# Tuning a nanobody against a Vibrio VRR-NUC protein

The target is a VRR-NUC domain-containing protein from Vibrio, and the sequence here may be just one domain of it. The site spans helices, a strand and nearby loops, mixing hydrophobic and charged side chains. The binder is a 124-residue nanobody (VHH).

Target sequence: MSSVFDSALDALIQSKSSKRGLKYSKADSSPTRVEREAPEQKALVDWANVTTIAGYRIGEYLTHVPNEGKRGPLAQKQFKELGGKAGYPDLILDIPTKKYHGLRIEMKPPRQYRSKLSPAQKEWQERLNKVGYLAVVCYGLEEARSVIGAYLDSSD

Starting nanobody: QVQLQESGGGLVQAGGSLRLSCTVSGRTFNSYTLGWFRQAAGKGREFVAAMNTVFGKTYHTDSVKGRFTISKDSAKNTMYLQMNSLKPEDTAVYYCAHSDSVTGRLTPEDVDNWGQGTQVTVSS

Backbone model:
């Protein structure tokens, strides 16, 4: 029933239709931050799986950290009890360089959506950089590809 | 929070040089972009130059390429804009800009923190 609506969520927000019902919510016509971010991350993963840089197949070393998703109260409690921490970067590239122990990428949707780092995300950025990782924020696929390329280019 | 303080503006004759400074204070992250914008009277803020602080890559708008050089002194937490061969058209208030993105070319909407601005006036 709603799959046509779901497949159109990346399109323009302007859903418009009056119904017999007394009210109509527009929430489904406006993609969430996660919904705007996920296509860019998927595209990056697809690119990584077919790309070799400096002798590394990127997709073999790039992995997703399951971030805050919707969780029921029990799942959220379990996440915290097992040491889950809010704000950790979405992606890990586990290839060291001479300067850095690895790369951590926080993915954001393209800049037109004006997404900002949360306080927890900012704290992780600082923490990781202080201990020798490179932690960055990337707004969309193009920034992330550029960063990965530049990171590995500096691997000497 | 990041705070930015500009200095080094002033009055200079055409063909002259100035060096602007932007001192960064507060909590800083290693992965961000610092840059310069300028605003002439009656106009919007225009991108001038930026530096990615991680990889050192610089970006300049076409009208200043070859004349302006952006650089950073990490020990002093200071970014510089060396402006040579100044023209009257370079007259503007110059703003230091910070963005938490590592991409270097910015629009005003990409900027997370602005400095207060420093006036540069180039007389003919």
């Amino acid at each position: 029933m709603s799959s046509v609506f779901d497949s159109a969520l990346d399109a323009l927000i302007q859903s418009k239709s009056s119904k017999r019902g007394l009210k109509y919510s527009k929430a489904d016509s406006s993609p969430t931050r996660v919904e705007r971010e996920a296509p860019e991350q998927k595209a990056l993963v697809d690119w990584a799986n077919v790309t070799t840089i400096a002798g590394y197949r990127i997709g073999e070393y790039l992995t997703h950290v399951p971030n805050e998703g919707k969780r029921g109260p029990l799942a959220q409690k379990q996440f915290k009890e097992l040491g889950g921490k809010a704000g950790y970067p979405d992606l890990i590239l586990d290839i060291p360089t001479k300067k850095y122990h690895g790369l951590r990428i926080e993915m954001k949707p393209p800049r037109q959506y004006r997404s900002k780092l949360s306080p927890a995300q900012k704290e992780w950025q600082e923490r990781l950089n202080k201990v020798g990782y490179l932690a960055v924020v990337c707004y969309g696929l193009e920034e992330a590809r550029s960063v990965i390329g530049a990171y590995l280019d500096s691997s000497d | 929070q990041v705070q930015l303080q500009e200095s080094g503006g002033g009055l200079v004759q055409a063909g002259g040089s100035l060096r602007l400074s932007c001192t960064v204070s507060g909590r800083t992250f290693n992965s961000y972009t610092l840059g310069w914008f300028r605003q002439a009277a009656g106009k919007g803020r225009e991108f001038v130059a930026a530096m990615n602080t991680v990889f050192g890559k610089t970006y300049h708008t076409d009208s200043v390429k070859g004349r302006f050089t952006i650089s950073k002194d990490s020990a002093k937490n200071t970014m510089y804009l060396q402006m040579n061969s100044l023209k009257p058209e370079d007259t503007a208030v110059y703003y230091c800009a910070h963005s938490d993105s590592v991409t270097g070319r910015l629009t005003p909407e990409d900027v997370d923190n602005w400095g207060q601005g420093t006036q540069v006036t180039v007389s003919s």

Numbering is sequential along each chain and follows no antibody scheme. Every structure and effect below comes from computer modelling of the interface, not from measurement. Each trial makes a substitution in the best design so far and is compared with that design.

## Trial 1: T103R

T103R, in CDR3, has a neutral predicted effect. The threonine only grazes target E143, whereas arginine lies against it and forms a salt bridge. However, the new positive charge sits near target R111, and binder D112 loses its salt bridge to target K116. These changes may cancel out, and the starting design stays.

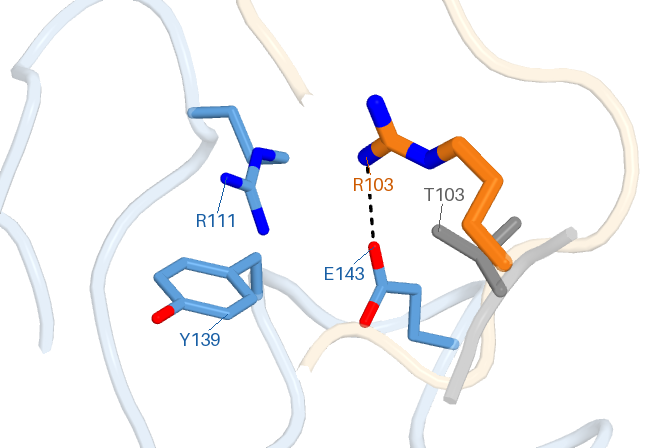
T103R beside target R111, Y139 and E143, with the old side chain gray, the new one orange and target residues blue. Dashes in these pictures mark polar contacts in a single prediction; the description keeps to bonds found in a majority of the models.

## Trial 2: S101K

S101K, also in CDR3, gives a predicted gain. Serine rests against target Y139 and hydrogen-bonds to E143, while lysine only brushes R111 and E143.

The pose shifts, though. Binder D100 gains a salt bridge to target R111, and binder T103 a hydrogen bond to target S146. In exchange, binder S99 and the D110 backbone lose their hydrogen bonds to R111, binder D112 loses its bridge to target K116, and D110 ends up near the like-charged target E143. The benefit probably comes from reseating the loop more than from the lysine's own contacts. S101K is carried forward.

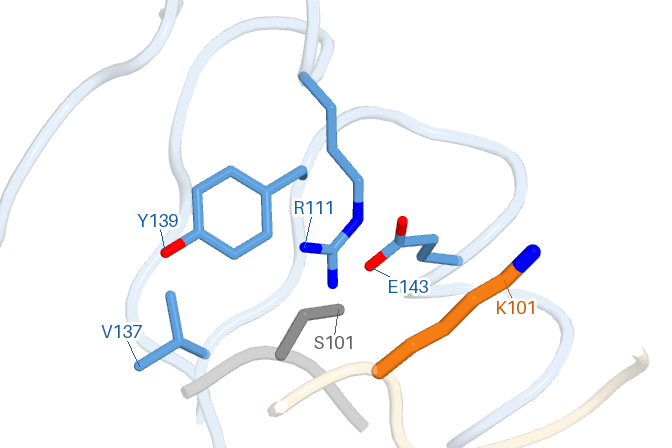
S101K with target R111, V137, Y139 and E143.

## Trial 3: F55V

In CDR2, F55V brings a large predicted loss. The phenylalanine sits against a hydrophobic patch formed by target L134, A150 and Y151, and with valine the model finds no reliable pose. Valine is hydrophobic too, but probably too short to cover the patch. F55 stays.

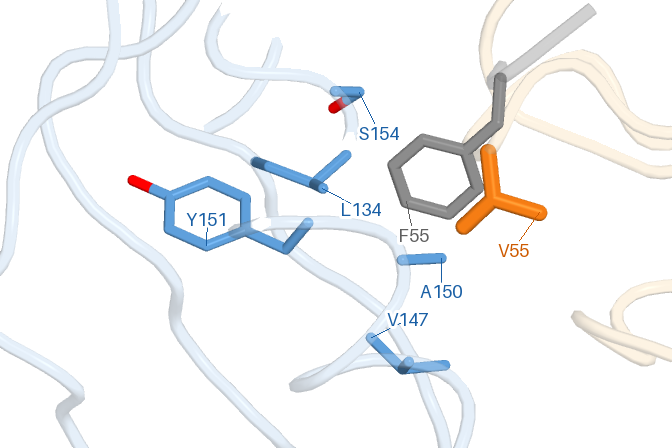
F55V with target L134, V147, A150, Y151 and S154.

## Trial 4: Y32N

Y32N, in CDR1, is expected to leave affinity about the same. Tyrosine hydrogen-bonds to the backbone of target A135 and touches V136, while asparagine makes no lasting contact. Those interactions apparently contribute little, and Y32 is retained.

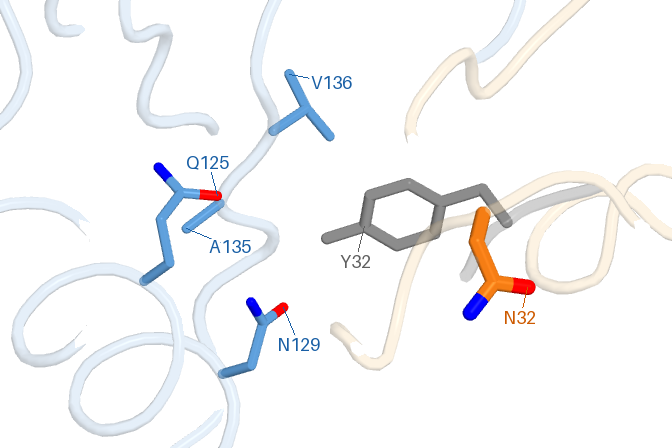
Y32N with target Q125, N129, A135 and V136.

## Trial 5: Y32F

The predicted effect of Y32F is neutral. Removing the hydroxyl from this CDR1 ring keeps the contact with target V136 but drops the hydrogen bond to A135. Together with Y32N, this suggests that a plausible-looking hydrogen bond can be dispensable. The best design so far is unchanged.

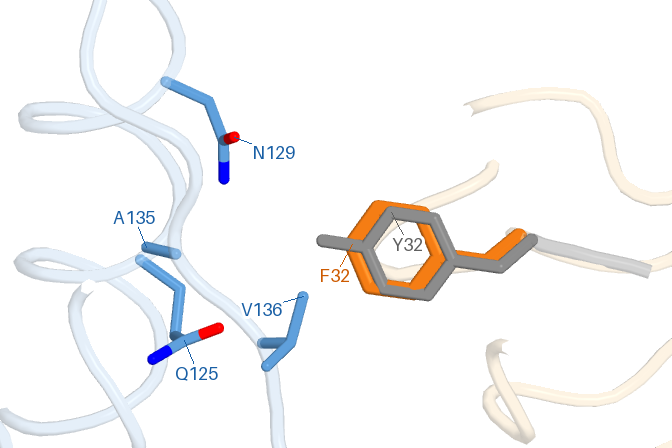
Y32F with target Q125, N129, A135 and V136.

## Trial 6: V54F

V54F, in CDR2, is expected to reduce affinity. Both side chains contact target L134. The variant also adds a backbone hydrogen bond to target K99 and separates binder D110 from target E143. Both changes look favorable, so the contacts don't explain the loss. The ring may simply be too bulky here, and V54 stays.

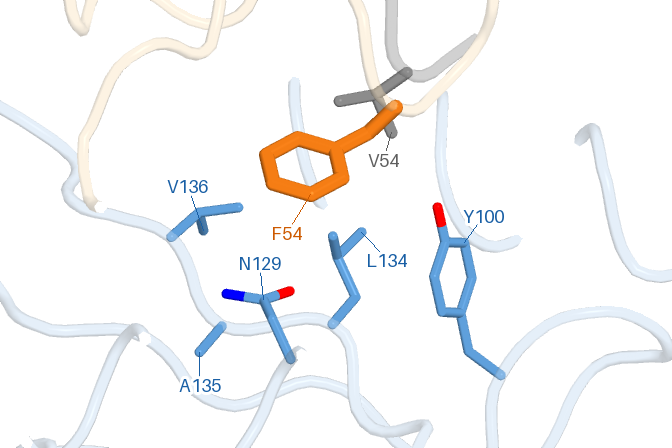
V54F with target Y100, N129, L134, A135 and V136.

## Trial 7: F55R

For F55R, the predicted effect is strongly negative. Replacing the CDR2 ring that covers target L134, A150 and Y151 leaves no dependable pose. Arginine has the reach that valine lacks, but its charged tip is probably a poor match for this nonpolar surface. The substitution is dropped.

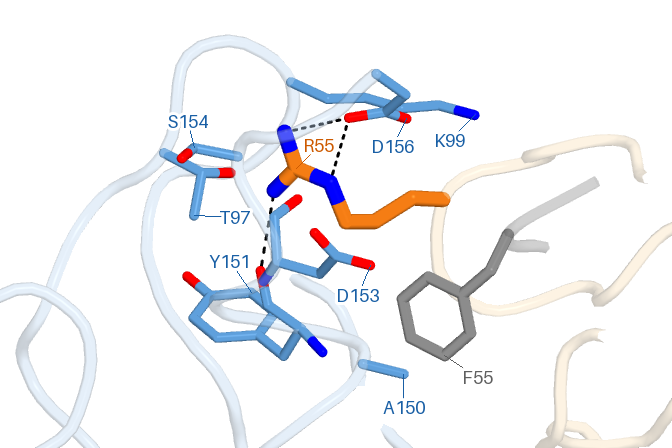
F55R with target T97, K99, A150, Y151, D153, S154 and D156.

## Trial 8: D110P

D110P, in CDR3, produces a predicted loss. Aspartate forms a salt bridge with target R111 while sitting near the like-charged E143. Proline avoids that repulsion and still touches R111, and binder V54 gains a backbone hydrogen bond to target K99. The lost salt bridge seems to matter more, although proline may also constrain the loop. D110 is kept.

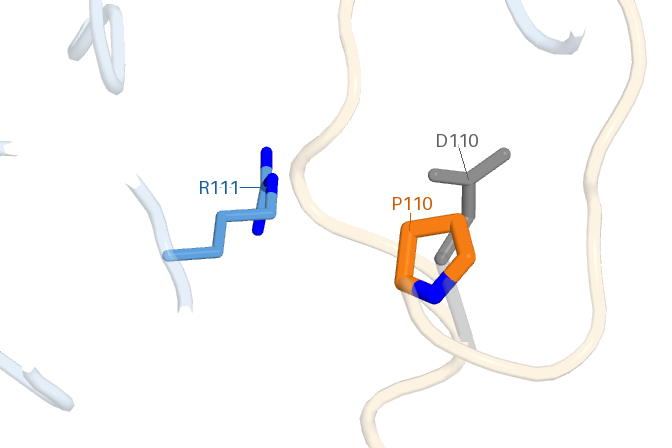
D110P with target R111, showing the old binder laid onto the new pose.

## Trial 9: D100W

D100W, in CDR3, is expected to reduce affinity sharply. This aspartate forms a salt bridge with target R111 and both touches and hydrogen-bonds to Y139. With tryptophan, the complex cannot be placed with confidence. A bulky, uncharged ring presumably cannot stand in for a compact carboxylate here, so D100 remains.

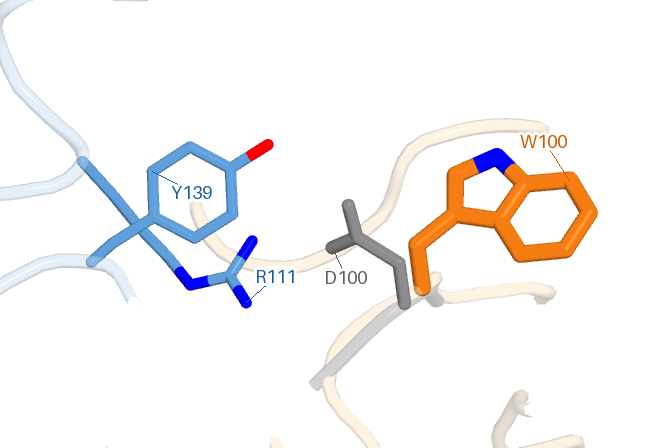
D100W with target R111 and Y139, showing the variant laid onto the earlier design's pose.

## Trial 10: F55Y

F55Y causes a large predicted loss. It adds only a hydroxyl to the CDR2 ring facing target L134, A150 and Y151, yet no trustworthy pose emerges. The hydroxyl may crowd the patch or be buried without a partner. Taken with valine and arginine, this suggests that the position needs both the right shape and a nonpolar side chain. F55 stays again.

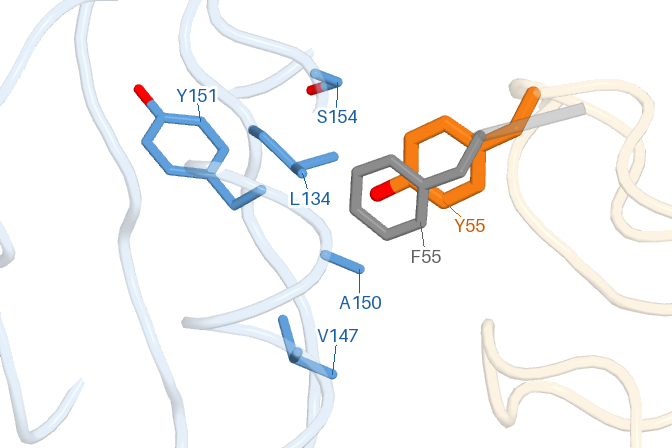
F55Y with target L134, V147, A150, Y151 and S154, showing the variant laid onto the earlier design's pose.

## Trial 11: R27Y

R27Y, in CDR1, makes essentially no predicted difference. Arginine's salt bridge with target E126 disappears, and tyrosine finds no stable contact to replace it. The bridge therefore seems to add little, as is common for exposed charge pairs. The substitution is not adopted.

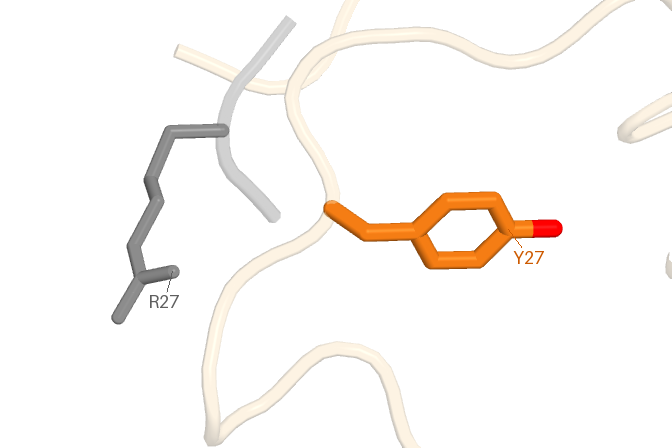
R27Y, showing the old binder laid onto the new pose, with no target residue close enough to draw.

## Trial 12: K101V

The predicted effect of K101V, in CDR3, is strongly negative. Lysine only skims target R111 and E143, but the valine variant has no convincing pose, a bigger change than such light contacts explain. Serine and lysine both support a pose, so these charged surroundings may call for a polar residue, or valine's branching may disturb the loop. K101 is retained.

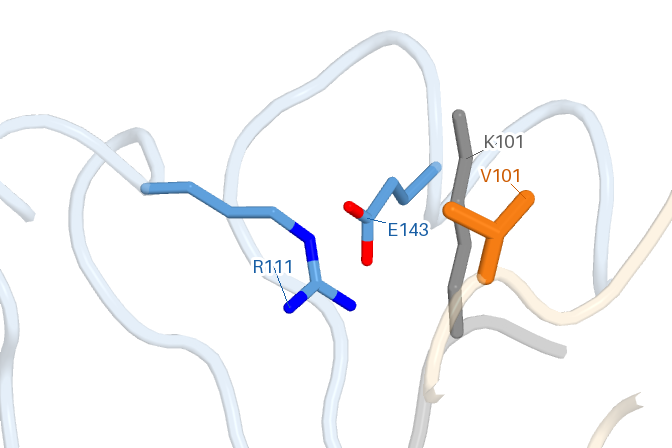
K101V with target R111 and E143.

## Trial 13: E109L

E109L, in CDR3, is expected to enhance affinity. Glutamate has no consistent contact with the target, whereas leucine settles against target R111 as the pose shifts. Arginine has a hydrocarbon stem as well as a charged tip, and leucine may take advantage of that nonpolar surface. E109L joins S101K in the best design so far.

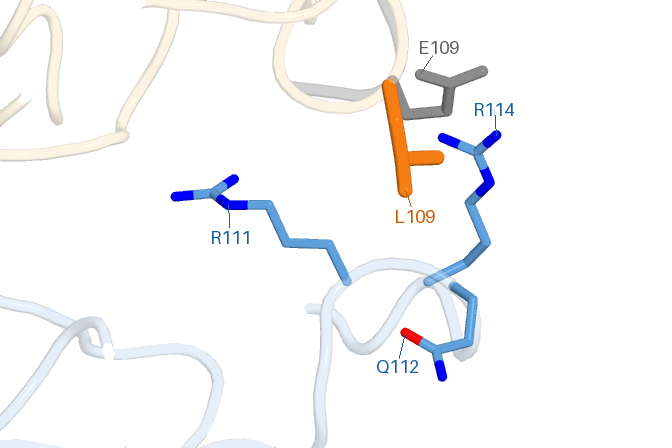
E109L with target R111, Q112 and R114.

## Trial 14: R27Q

With R27Q, in CDR1, the predicted effect is positive. The salt bridge to target E126 goes, and glutamine makes no persistent contact, but the pose shifts. Binder T28 now touches target E126, binder S31 hydrogen-bonds to the target A135 backbone, and binder T103 packs against target S146. Meanwhile, binder F29 leaves target K122, and binder Y32 lets go of target A135 and V136.

R27Y removed the same bridge with no predicted gain, though before E109L was present, so the benefit more likely reflects this rearrangement than removal of the charge alone. R27Q is carried forward.

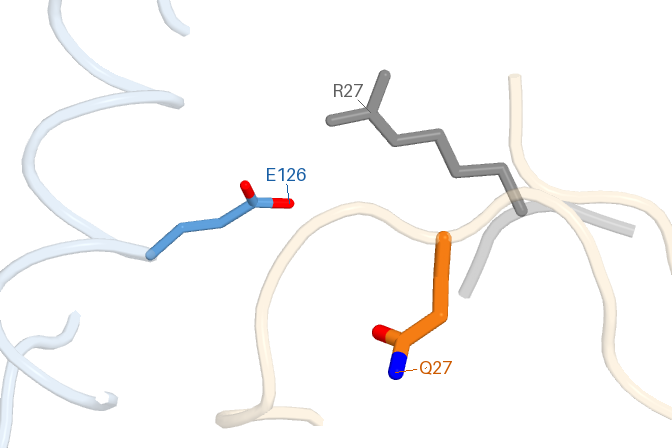
R27Q with target E126.

## Trial 15: S31V

S31V, in CDR1, yields a predicted gain. Serine's hydrogen bond to the target A135 backbone gives way to a hydrophobic contact between valine and target L134. Binder K57 also picks up a salt bridge with target D153. Extra nonpolar packing and the new charge pair may both contribute, and S31V is kept.

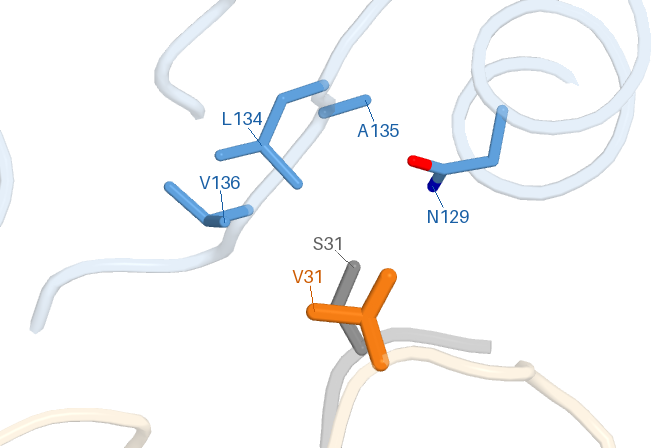
S31V with target N129, L134, A135 and V136.

## The resulting design

The overall best design combines R27Q, S31V, S101K and E109L. It shows a large predicted gain over the start, and its interface is modelled with confidence.

Final nanobody: QVQLQESGGGLVQAGGSLRLSCTVSGQTFNVYTLGWFRQAAGKGREFVAAMNTVFGKTYHTDSVKGRFTISKDSAKNTMYLQMNSLKPEDTAVYYCAHSDKVTGRLTPLDVDNWGQGTQVTVSS

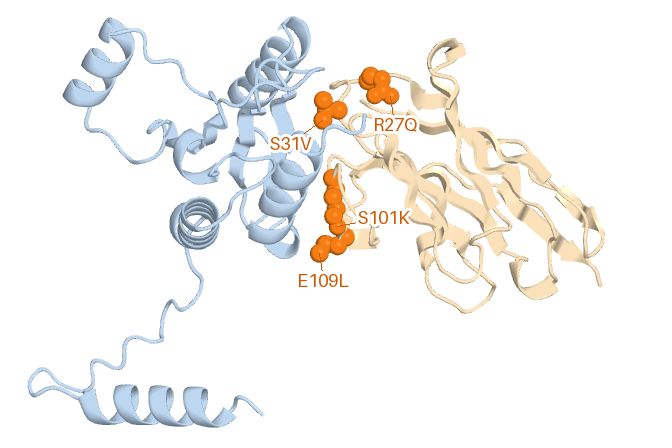
The final complex, with the target pale blue, the binder pale orange and side chains that differ from the start as orange spheres.

## What this target wants from a binder

The predictions favor nonpolar coverage of target L134, A150 and Y151. Phenylalanine at binder position 55 is central, with compact valines at 31 and 54 also meeting L134. Avoid valine, arginine or even tyrosine at 55, and phenylalanine at 54.

Around target R111, they favor aspartates at binder positions 100 and 110 for salt bridges, with D100 also engaging target Y139, and leucine at 109 for packing. Lysine is preferred at binder position 101, beside target E143. Avoid tryptophan at 100, valine at 101 and proline at 110.

Other modelled contacts pair binder F29 with target Q125 and E126, binder K57 with target D153, and binder T103 with target S146 and V147, though no trial establishes their individual worth. Binder position 32 looks tolerant, and at 27 the predictions favor glutamine over keeping the salt bridge to target E126.